Side-chain replacements in a minibinder against a PhoU domain-containing protein

Target, PhoU domain-containing protein: MDSELNIDKHLERDPGLDQARRASVMAHSVVIKLKEMGLPDELDEQLSQVCTDLGDLWSAQNSLAEQFRAFLKADNDWGEIGDTLVDMSSTIDHIAWHMKGIREPLVEITQYAYEQAED

Starting minibinder: DDDEDDAGLTPKQKKAKKRMKRREAKKRREYAKQDLMNAIFLAELLEEGGTGSISLYNNVLEIVEKDLKKYPEVQ

The predicted pose of the binder on its target:
């Protein structure tokens, strides 16, 4: 536990910290739901990867929406337009990276779910 | 920061490429920081969940540590 960060104070003034708090609550909700349904400990690595990637994808999607708005509001200056477009393409690359990371673990949990649905 | 793929580029093209790469590196660092913050907050929630969450807590920390090595420019 890192004690150097004043989380309560930073959450009030730092959008990135507020976004992290919200992303972590959503990610933790995935853990709670599946564990309460009895997801076995053998799938903990997959569960950890899925919930982490889902939280990171949620925060990255919010960033993309903000960058889209910034692009639309940017002055008609090629430098500013270029910067906003790089921001968007960088965010898209980061989203794609998380999507690649989540696929296999998600499929493994999905297979378990269908196996449990059989009588 | 310097890229040897600049051969054949005009000075204007070199400057543009440098500006773009600098911006890309800045965003990469920002995402590494955001992912780290997301994971720290998630780990705190998992720690509060009791002993049943210890393996998940350790797995999340391991994921963060692995991701930081992929983004060596993290602040």
């Amino acid at each position: 536990m890192d004690s150097e960060l004043n989380i309560d104070k930073h959450l009030e003034r730092d959008p990135g910290l507020d976004q992290a708090r919200r992303a972590s609550v959503m990610a933790h909700s995935v853990v709670i739901k599946l564990k309460e349904m009895g997801l076995p400990d053998e799938l903990d690595e997959q569960l950890s990867q899925v919930c982490t990637d889902l939280g990171d994808l949620w925060s990255a999607q919010n960033s993309l929406a903000e960058q889209f708005r910034a692009f639309l509001k940017a002055d008609n200056d090629w430098g500013e337009i270029g910067d906003t477009l790089v921001d968007m393409s960088s965010t898209i690359d980061h989203i794609a990276w998380h999507m690649k990371g989540i696929r296999e673990p998600l499929v493994e949990i999905t297979q378990y779910a269908y196996e449990q649905a059989e009588d | 920061d310097d890229d040897e793929d600049d051969a054949g580029l005009t000075p204007k093209q070199k400057k543009a490429k440098k500006r773009m790469k600098r911006r890309e590196a800045k965003k990469r660092r920002e995402y590494a920081k955001q992912d780290l913050m997301n994971a720290i907050f998630l780990a705190e929630l998992l720690e509060e969940g009791g002993t049943g969450s210890i393996s998940l807590y350790n797995n999340v920390l391991e994921i963060v540590e692995k991701d930081l090595k992929k983004y060596p420019e993290v602040q």

Nothing here is measured; all structures and binding outcomes are computed predictions.

Step 1. The starting design, the first parent, receives R23W/F41L/L56H/N59Q. On binder helix 2, Arg23 forms a salt bridge with target Asp87, and Phe41 covers target Leu17, Ala20 and Arg21. On helix 3, Leu56 meets target Asp44 and Leu47, and Asn59 hydrogen-bonds to target Ser48. There is reason to expect that these replacements make binding much weaker, and the parent stays. Trp23 trades the salt bridge for hydrogen bonds, Leu41 leaves Leu17, and His56 bonds to Asp44 and Ser48 while Gln59 releases Ser48. The lost charge pair and a polar ring beside Leu47 may both contribute.

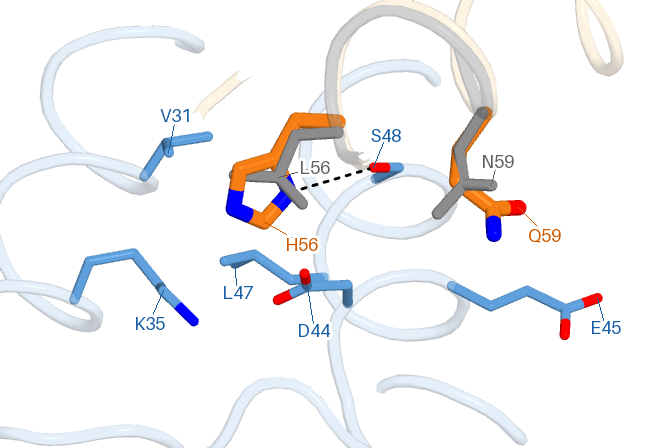
L56H/N59Q, with old side chains gray, new ones orange and target residues, including Asp44, Leu47 and Ser48, blue. Throughout, dashed lines are the polar contacts of just the one model drawn; only those that persist from model to model count as bonds in the text.

Step 2. D35S/F41A shortens Phe41 and, also on helix 2, Asp35, which hydrogen-bonds to target His94 and His98 close to target Asp56. Where these replacements are made, predicted affinity slips, and neither is kept. Ser35 bonds to Asp56 instead, and Ala41 reaches only target Ala20. Losing the histidine bonds may outweigh any relief of repulsion between the aspartates.

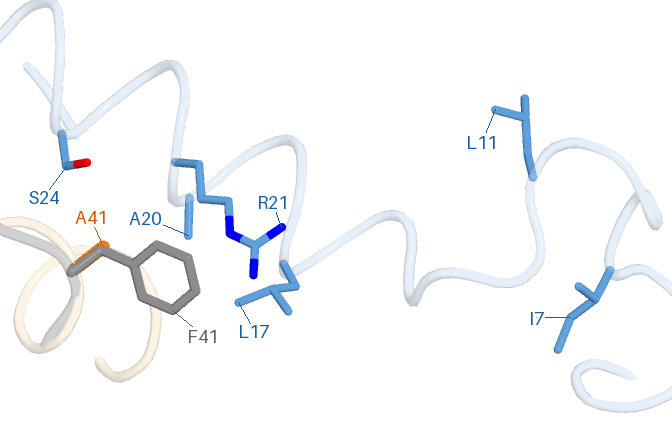
F41A beside target Leu17, Ala20 and Arg21.

Step 3. E24Q/M37L/F41N/D67N alters Phe41 again, along with Glu24 (helix 2, grazing target Val86), Met37 (helix 2, against target Gly16 and Leu17) and Asp67 (helix 3, against target Trp97). Modelled binding resembles that of the parent, which is retained. Gln24 and Asn67 behave like their predecessors, while Leu37 and Asn41 scarcely reach the target. The Phe41 ring therefore seems dispensable in this combination.

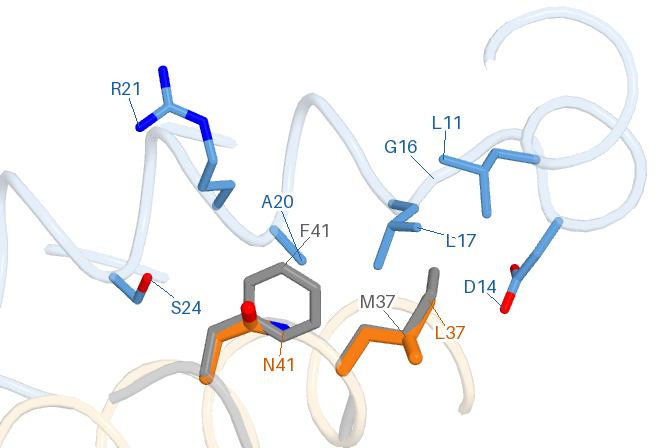
M37L/F41N near target Gly16, Leu17, Ala20 and Arg21.

Step 4. R23K/D35E preserves both charges, at binder positions facing target Asp87 and the His94/His98 pair, respectively. The combination appears detrimental to predicted binding and is dropped. Lys23 still lies against target Asp83 and Val86 but lacks the salt bridge, whereas Glu35 keeps both histidine bonds. The missing bridge is a plausible cause, though the longer acid may also fit less comfortably.

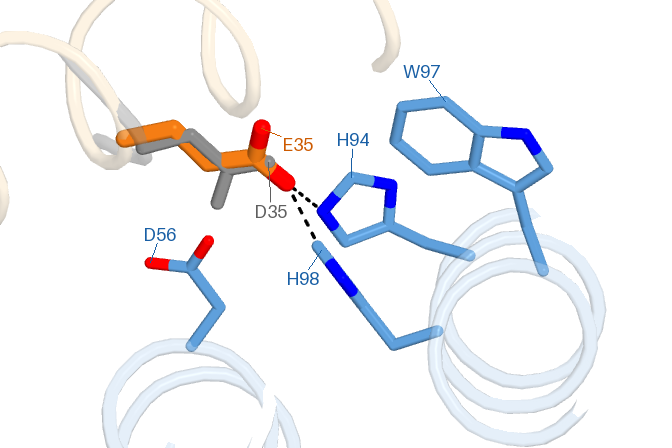
D35E among target Asp56, His94 and His98.

Step 5. Y31H/Q34R/L56F/V60S involves both contact helices. On helix 2, Tyr31 hydrogen-bonds to target Gln67 and Thr91, and Gln34 to the target Gly16 backbone. On helix 3, Leu56 meets target Asp44 and Leu47, and Val60 brushes target Ser48 and Thr52. Computed against the parent, the outcome is strongly negative, so nothing carries forward. His31 loses Gln67, Arg34 switches to target Gln19 and Ser63, and Ser60 remains peripheral. Phe56 gains target Val31 but leaves Asp44, as does binder Ser55, suggesting that the ring unsettles this patch.

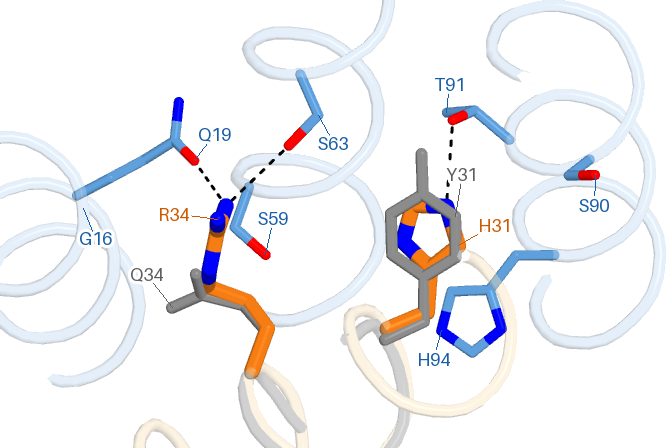
Y31H/Q34R with target Gly16, Gln19, Ser63, Thr91 and His94.

Step 6. Y31N/L46W replaces Tyr31, which also rests on target His94, and Leu46, which lies on helix 2 against target His28 and Val31. The prediction for this pair is that binding is down, and the parent stands. Asn31 retains only His94, while Trp46 has the same neighbours as leucine. Either lost hydrogen bonds or the bulk of the indole could be responsible.

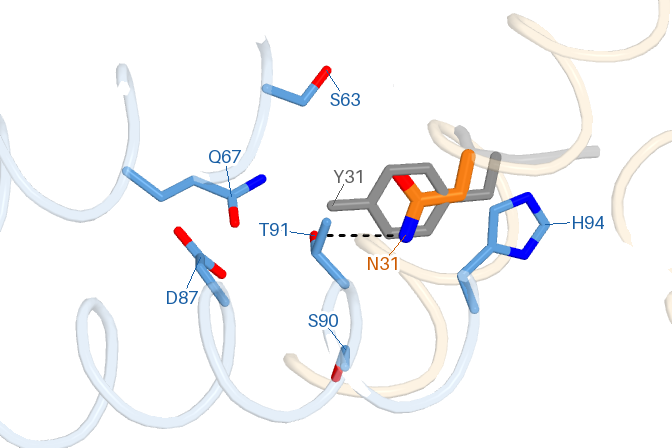
Y31N near target Gln67, Thr91 and His94.

Step 7. Y31N/M37L pairs the same Tyr31 replacement with one at Met37, which touches target Gly16 and Leu17. There is reason to expect stronger binding, and this variant becomes the parent. Asn31 here bonds to target Thr91 while touching His94, and Leu37 keeps Leu17. Binder Asp35 now also presses against His94, so a compact residue 31 may let the helix settle better. By comparison, Trp46 becomes the likelier liability in step 6.

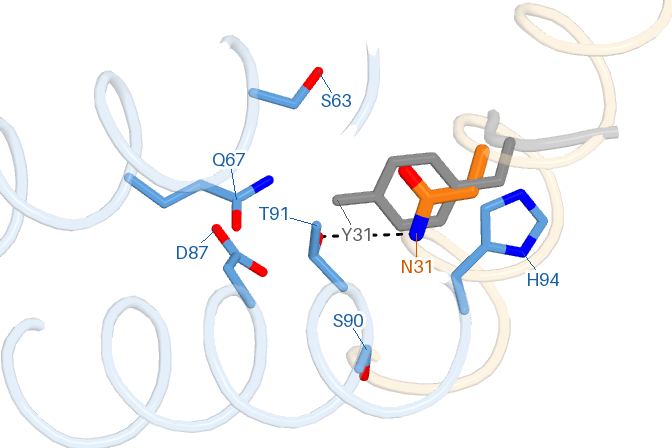
Y31N with target Ser90, Thr91 and His94.

Step 8. N31Y/N59Q restores tyrosine where Asn31 meets target Thr91 and His94, and lengthens Asn59, which touches target Glu45. With these replacements, computed affinity falls, and both are discarded. Tyr31 regains target Gln67, but binder Asp35 loses its packing against His94; Gln59 stays on Glu45. This fits a preference for asparagine at position 31, although Gln59 may share the blame.

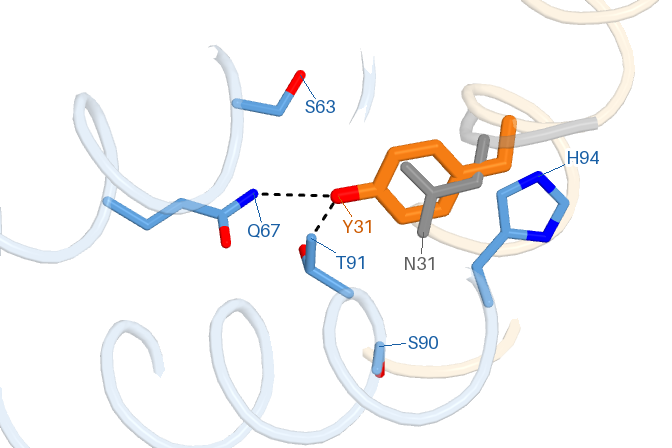
N31Y beside target Gln67, Thr91 and His94.

Step 9. N31G/D35A removes the binder groups that hydrogen-bond to target Thr91, His94 and His98. Predicted binding trails far behind that of the parent, which remains. Gly31 only skims His94, and Ala35 hardly reaches target Asp56. Dismantling this polar network probably accounts for much of the loss, and glycine may also destabilize helix 2.

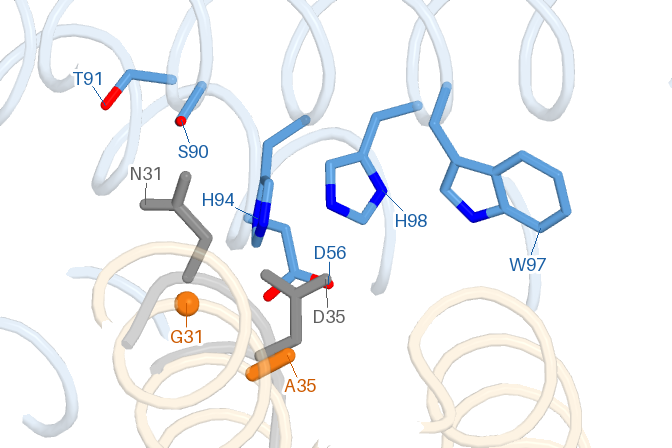
N31G/D35A facing target Asp56, Thr91, His94 and His98.

Step 10. K27H/L42T/L46W/N59K changes Lys27 (against target Asp87 and Ser90), Leu42 (target Ala27 and His28) and Leu46 (target His28 and Val31) on helix 2, plus Asn59 (target Glu45). The set appears highly detrimental to modelled binding and is not kept. His27 bonds to Asp87 and Lys59 forms a salt bridge with Glu45, yet Thr42 nearly loses contact and Trp46 exchanges His28 for target Cys51. The polar gains apparently cannot offset disturbed leucine packing.

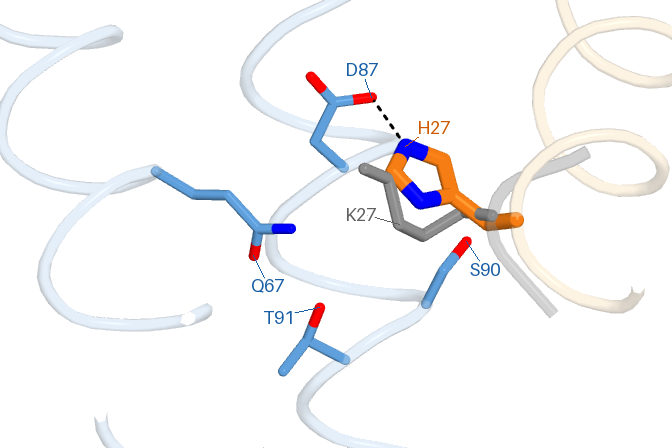
K27H near target Asp87 and Ser90.

Step 11. L42F/L56Y enlarges two binder leucines: Leu42, against target Ala27 and His28, and Leu56, now nestled among target Val31, Asp44, Leu47 and Ser48. Computed against the parent, the result is sharply negative, and the leucines stay. Phe42 spreads onto target Ser24, Val31 and Cys51. Tyr56 bonds to Asp44 but leaves Val31 and Ser48, while binder Ser53 and Ser55 lose their Asp44 bonds. Aromatic rings may be too large for one or both sites.

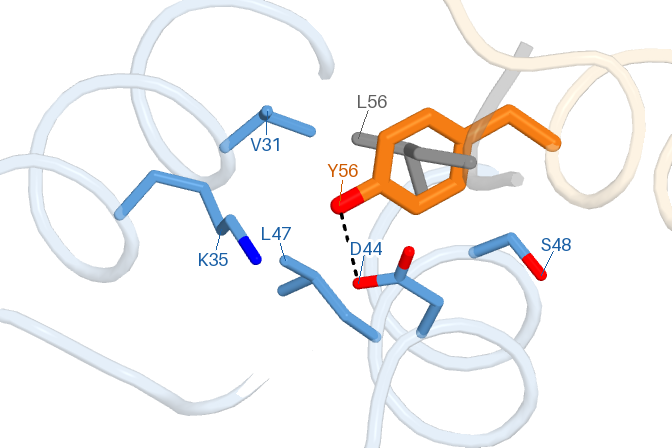
L56Y among target Val31, Asp44, Leu47 and Ser48.

Step 12. K18R/G49S/E65D/D67N affects the periphery. Gly49, late in helix 2, grazes target His28, while Lys18 (helix 2), Glu65 and Asp67 (helix 3) have no persistent target partner. The predicted call is that binding is up, making this variant the parent. Ser49 hydrogen-bonds to His28 and the other three remain unengaged, although binder Asn31 loses its bond to target Thr91. The serine bond is the most visible explanation, but its effect is not isolated.

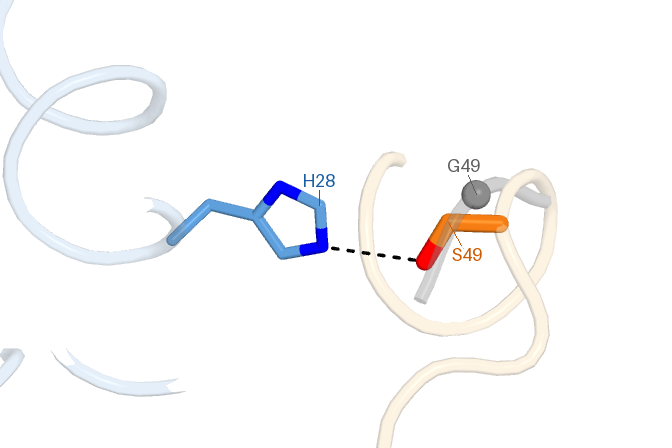
G49S beside target His28.

Step 13. L37F/L42A/T51D/D65E replaces Leu37 (against target Leu17), Leu42 (target Ala27 and His28), loop residue Thr51 (target Ile32) and the unengaged Asp65. Where these changes are made, predicted affinity drops steeply, and none is retained. Phe37 keeps Leu17 and Glu65 stays free, but Ala42 and Asp51 make only glancing contacts. Lost nonpolar packing, perhaps compounded by a charge near Ile32, is the likely cost.

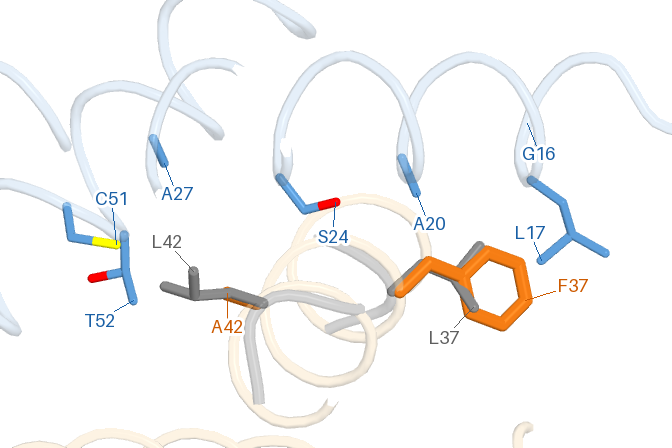
L37F/L42A with target Leu17, Ser24 and Ala27.

Step 14. N31L/D35L/V60S/I63S makes Asn31 and Asp35, at the target's His94/His98 patch, nonpolar. Serines replace Val60, which brushes target Ser48, and Ile63, which rests on target Ser48 and Thr52. Computed binding falls far short of the parent's, so the variant is dropped. Both leucines touch His94, but the histidine bonds from position 35 vanish. Ser60 bonds to Ser48, while Ser63 largely withdraws. As in step 9, packing or small size alone seems a poor substitute for the Asp35 carboxylate.

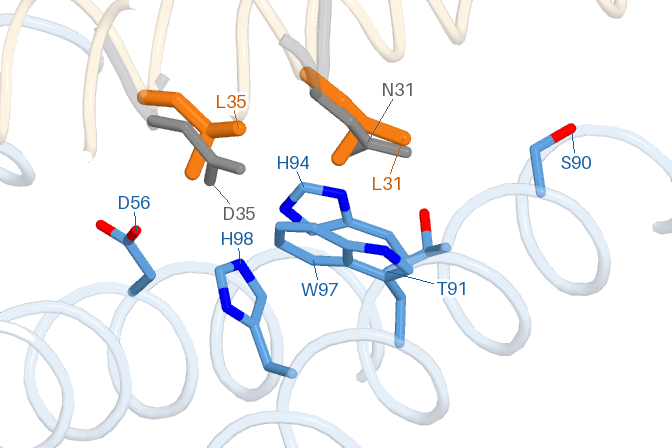
N31L/D35L near target Asp56, His94 and His98.

Step 15. K27R/L37M/S49A/K70A alters Lys27 (against target Asp87 and Ser90), Leu37 (target Leu17), Ser49 (bonded to target His28) and Lys70 (helix 3, grazing target Trp97). The set appears inconsequential for predicted binding, and the parent stays. Arg27 gains a salt bridge with Asp87 and Met37 adds target Gly16, while Ala49 loses the hydrogen bond and Ala70 has no partner. These effects may cancel, or each may be small.

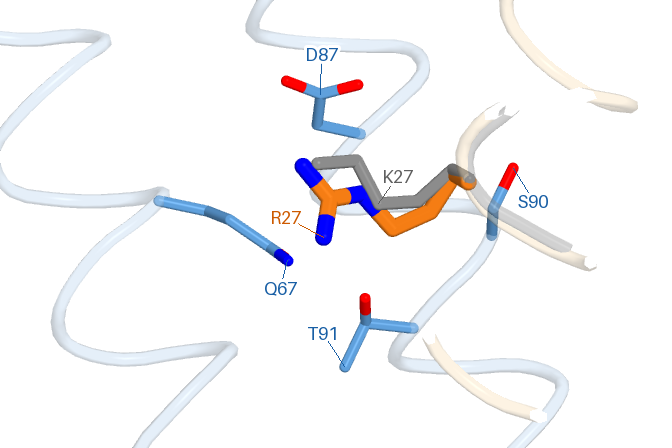
K27R with target Gln67, Asp87 and Ser90.

Step 16. K27M/K70I removes the charges of the same binder lysines, near target Asp87 and Trp97, respectively. Computed against the parent, the outcome is flat, and neither replacement is adopted. Met27 keeps target Asp87 and Ser90, and Ile70 makes no lasting contact. Position 27 seems to contribute through packing more than charge.

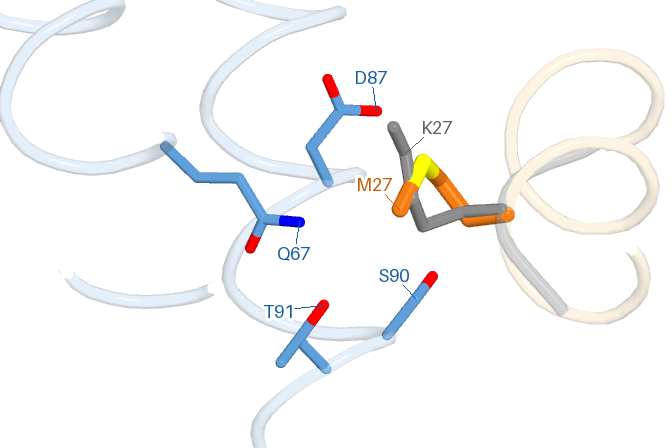
K27M beside target Asp87 and Ser90.

The best design overall comes from step 12 and carries K18R/Y31N/M37L/G49S/E65D/D67N. It is predicted to bind better than the starting design, with a confidently modelled interface.

Final sequence: DDDEDDAGLTPKQKKAKRRMKRREAKKRRENAKQDLLNAIFLAELLEESGTGSISLYNNVLEIVDKNLKKYPEVQ

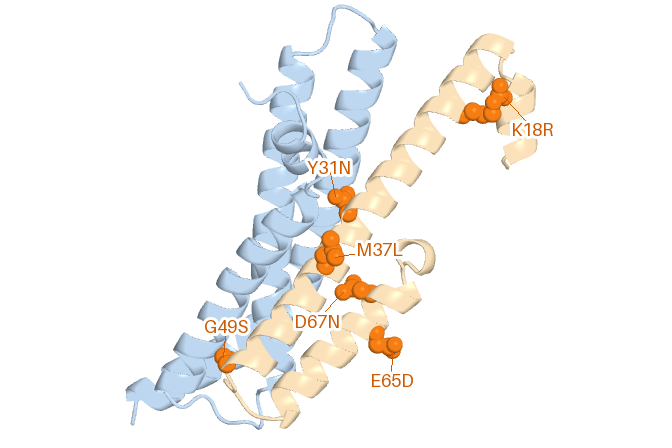
The final complex, with the target pale blue, the binder pale orange and side chains that differ from the start as orange spheres.

Because replacements always come in groups, preferences at single positions are inferences. Along the polar stretch of binder helix 2, the predictions favor Arg23 paired with target Asp87, a compact Asn31 against target His94, and Asp35 bonded to target His94 and His98. Binder Arg19 (to target Asp83) and Asn38 (to target Asp56 and Ser59) add untested polar contacts. Elsewhere they favor medium-sized aliphatic residues: Leu42 and Leu46 around target His28, Leu56 beside target Val31 and Leu47, and probably Ile63 on target Thr52. Small hydroxyl side chains suit the edges, with Ser49 bonding to target His28, and Ser53 and Ser55 to target Asp44.

Binder positions 27, 37 and 70 look tolerant, as does 41 in one combination. The predictions disfavor variants that lose the Arg23 salt bridge, remove the acid at 35, shrink Leu42, or place aromatic rings at 42, 46 or 56, even when new contacts form.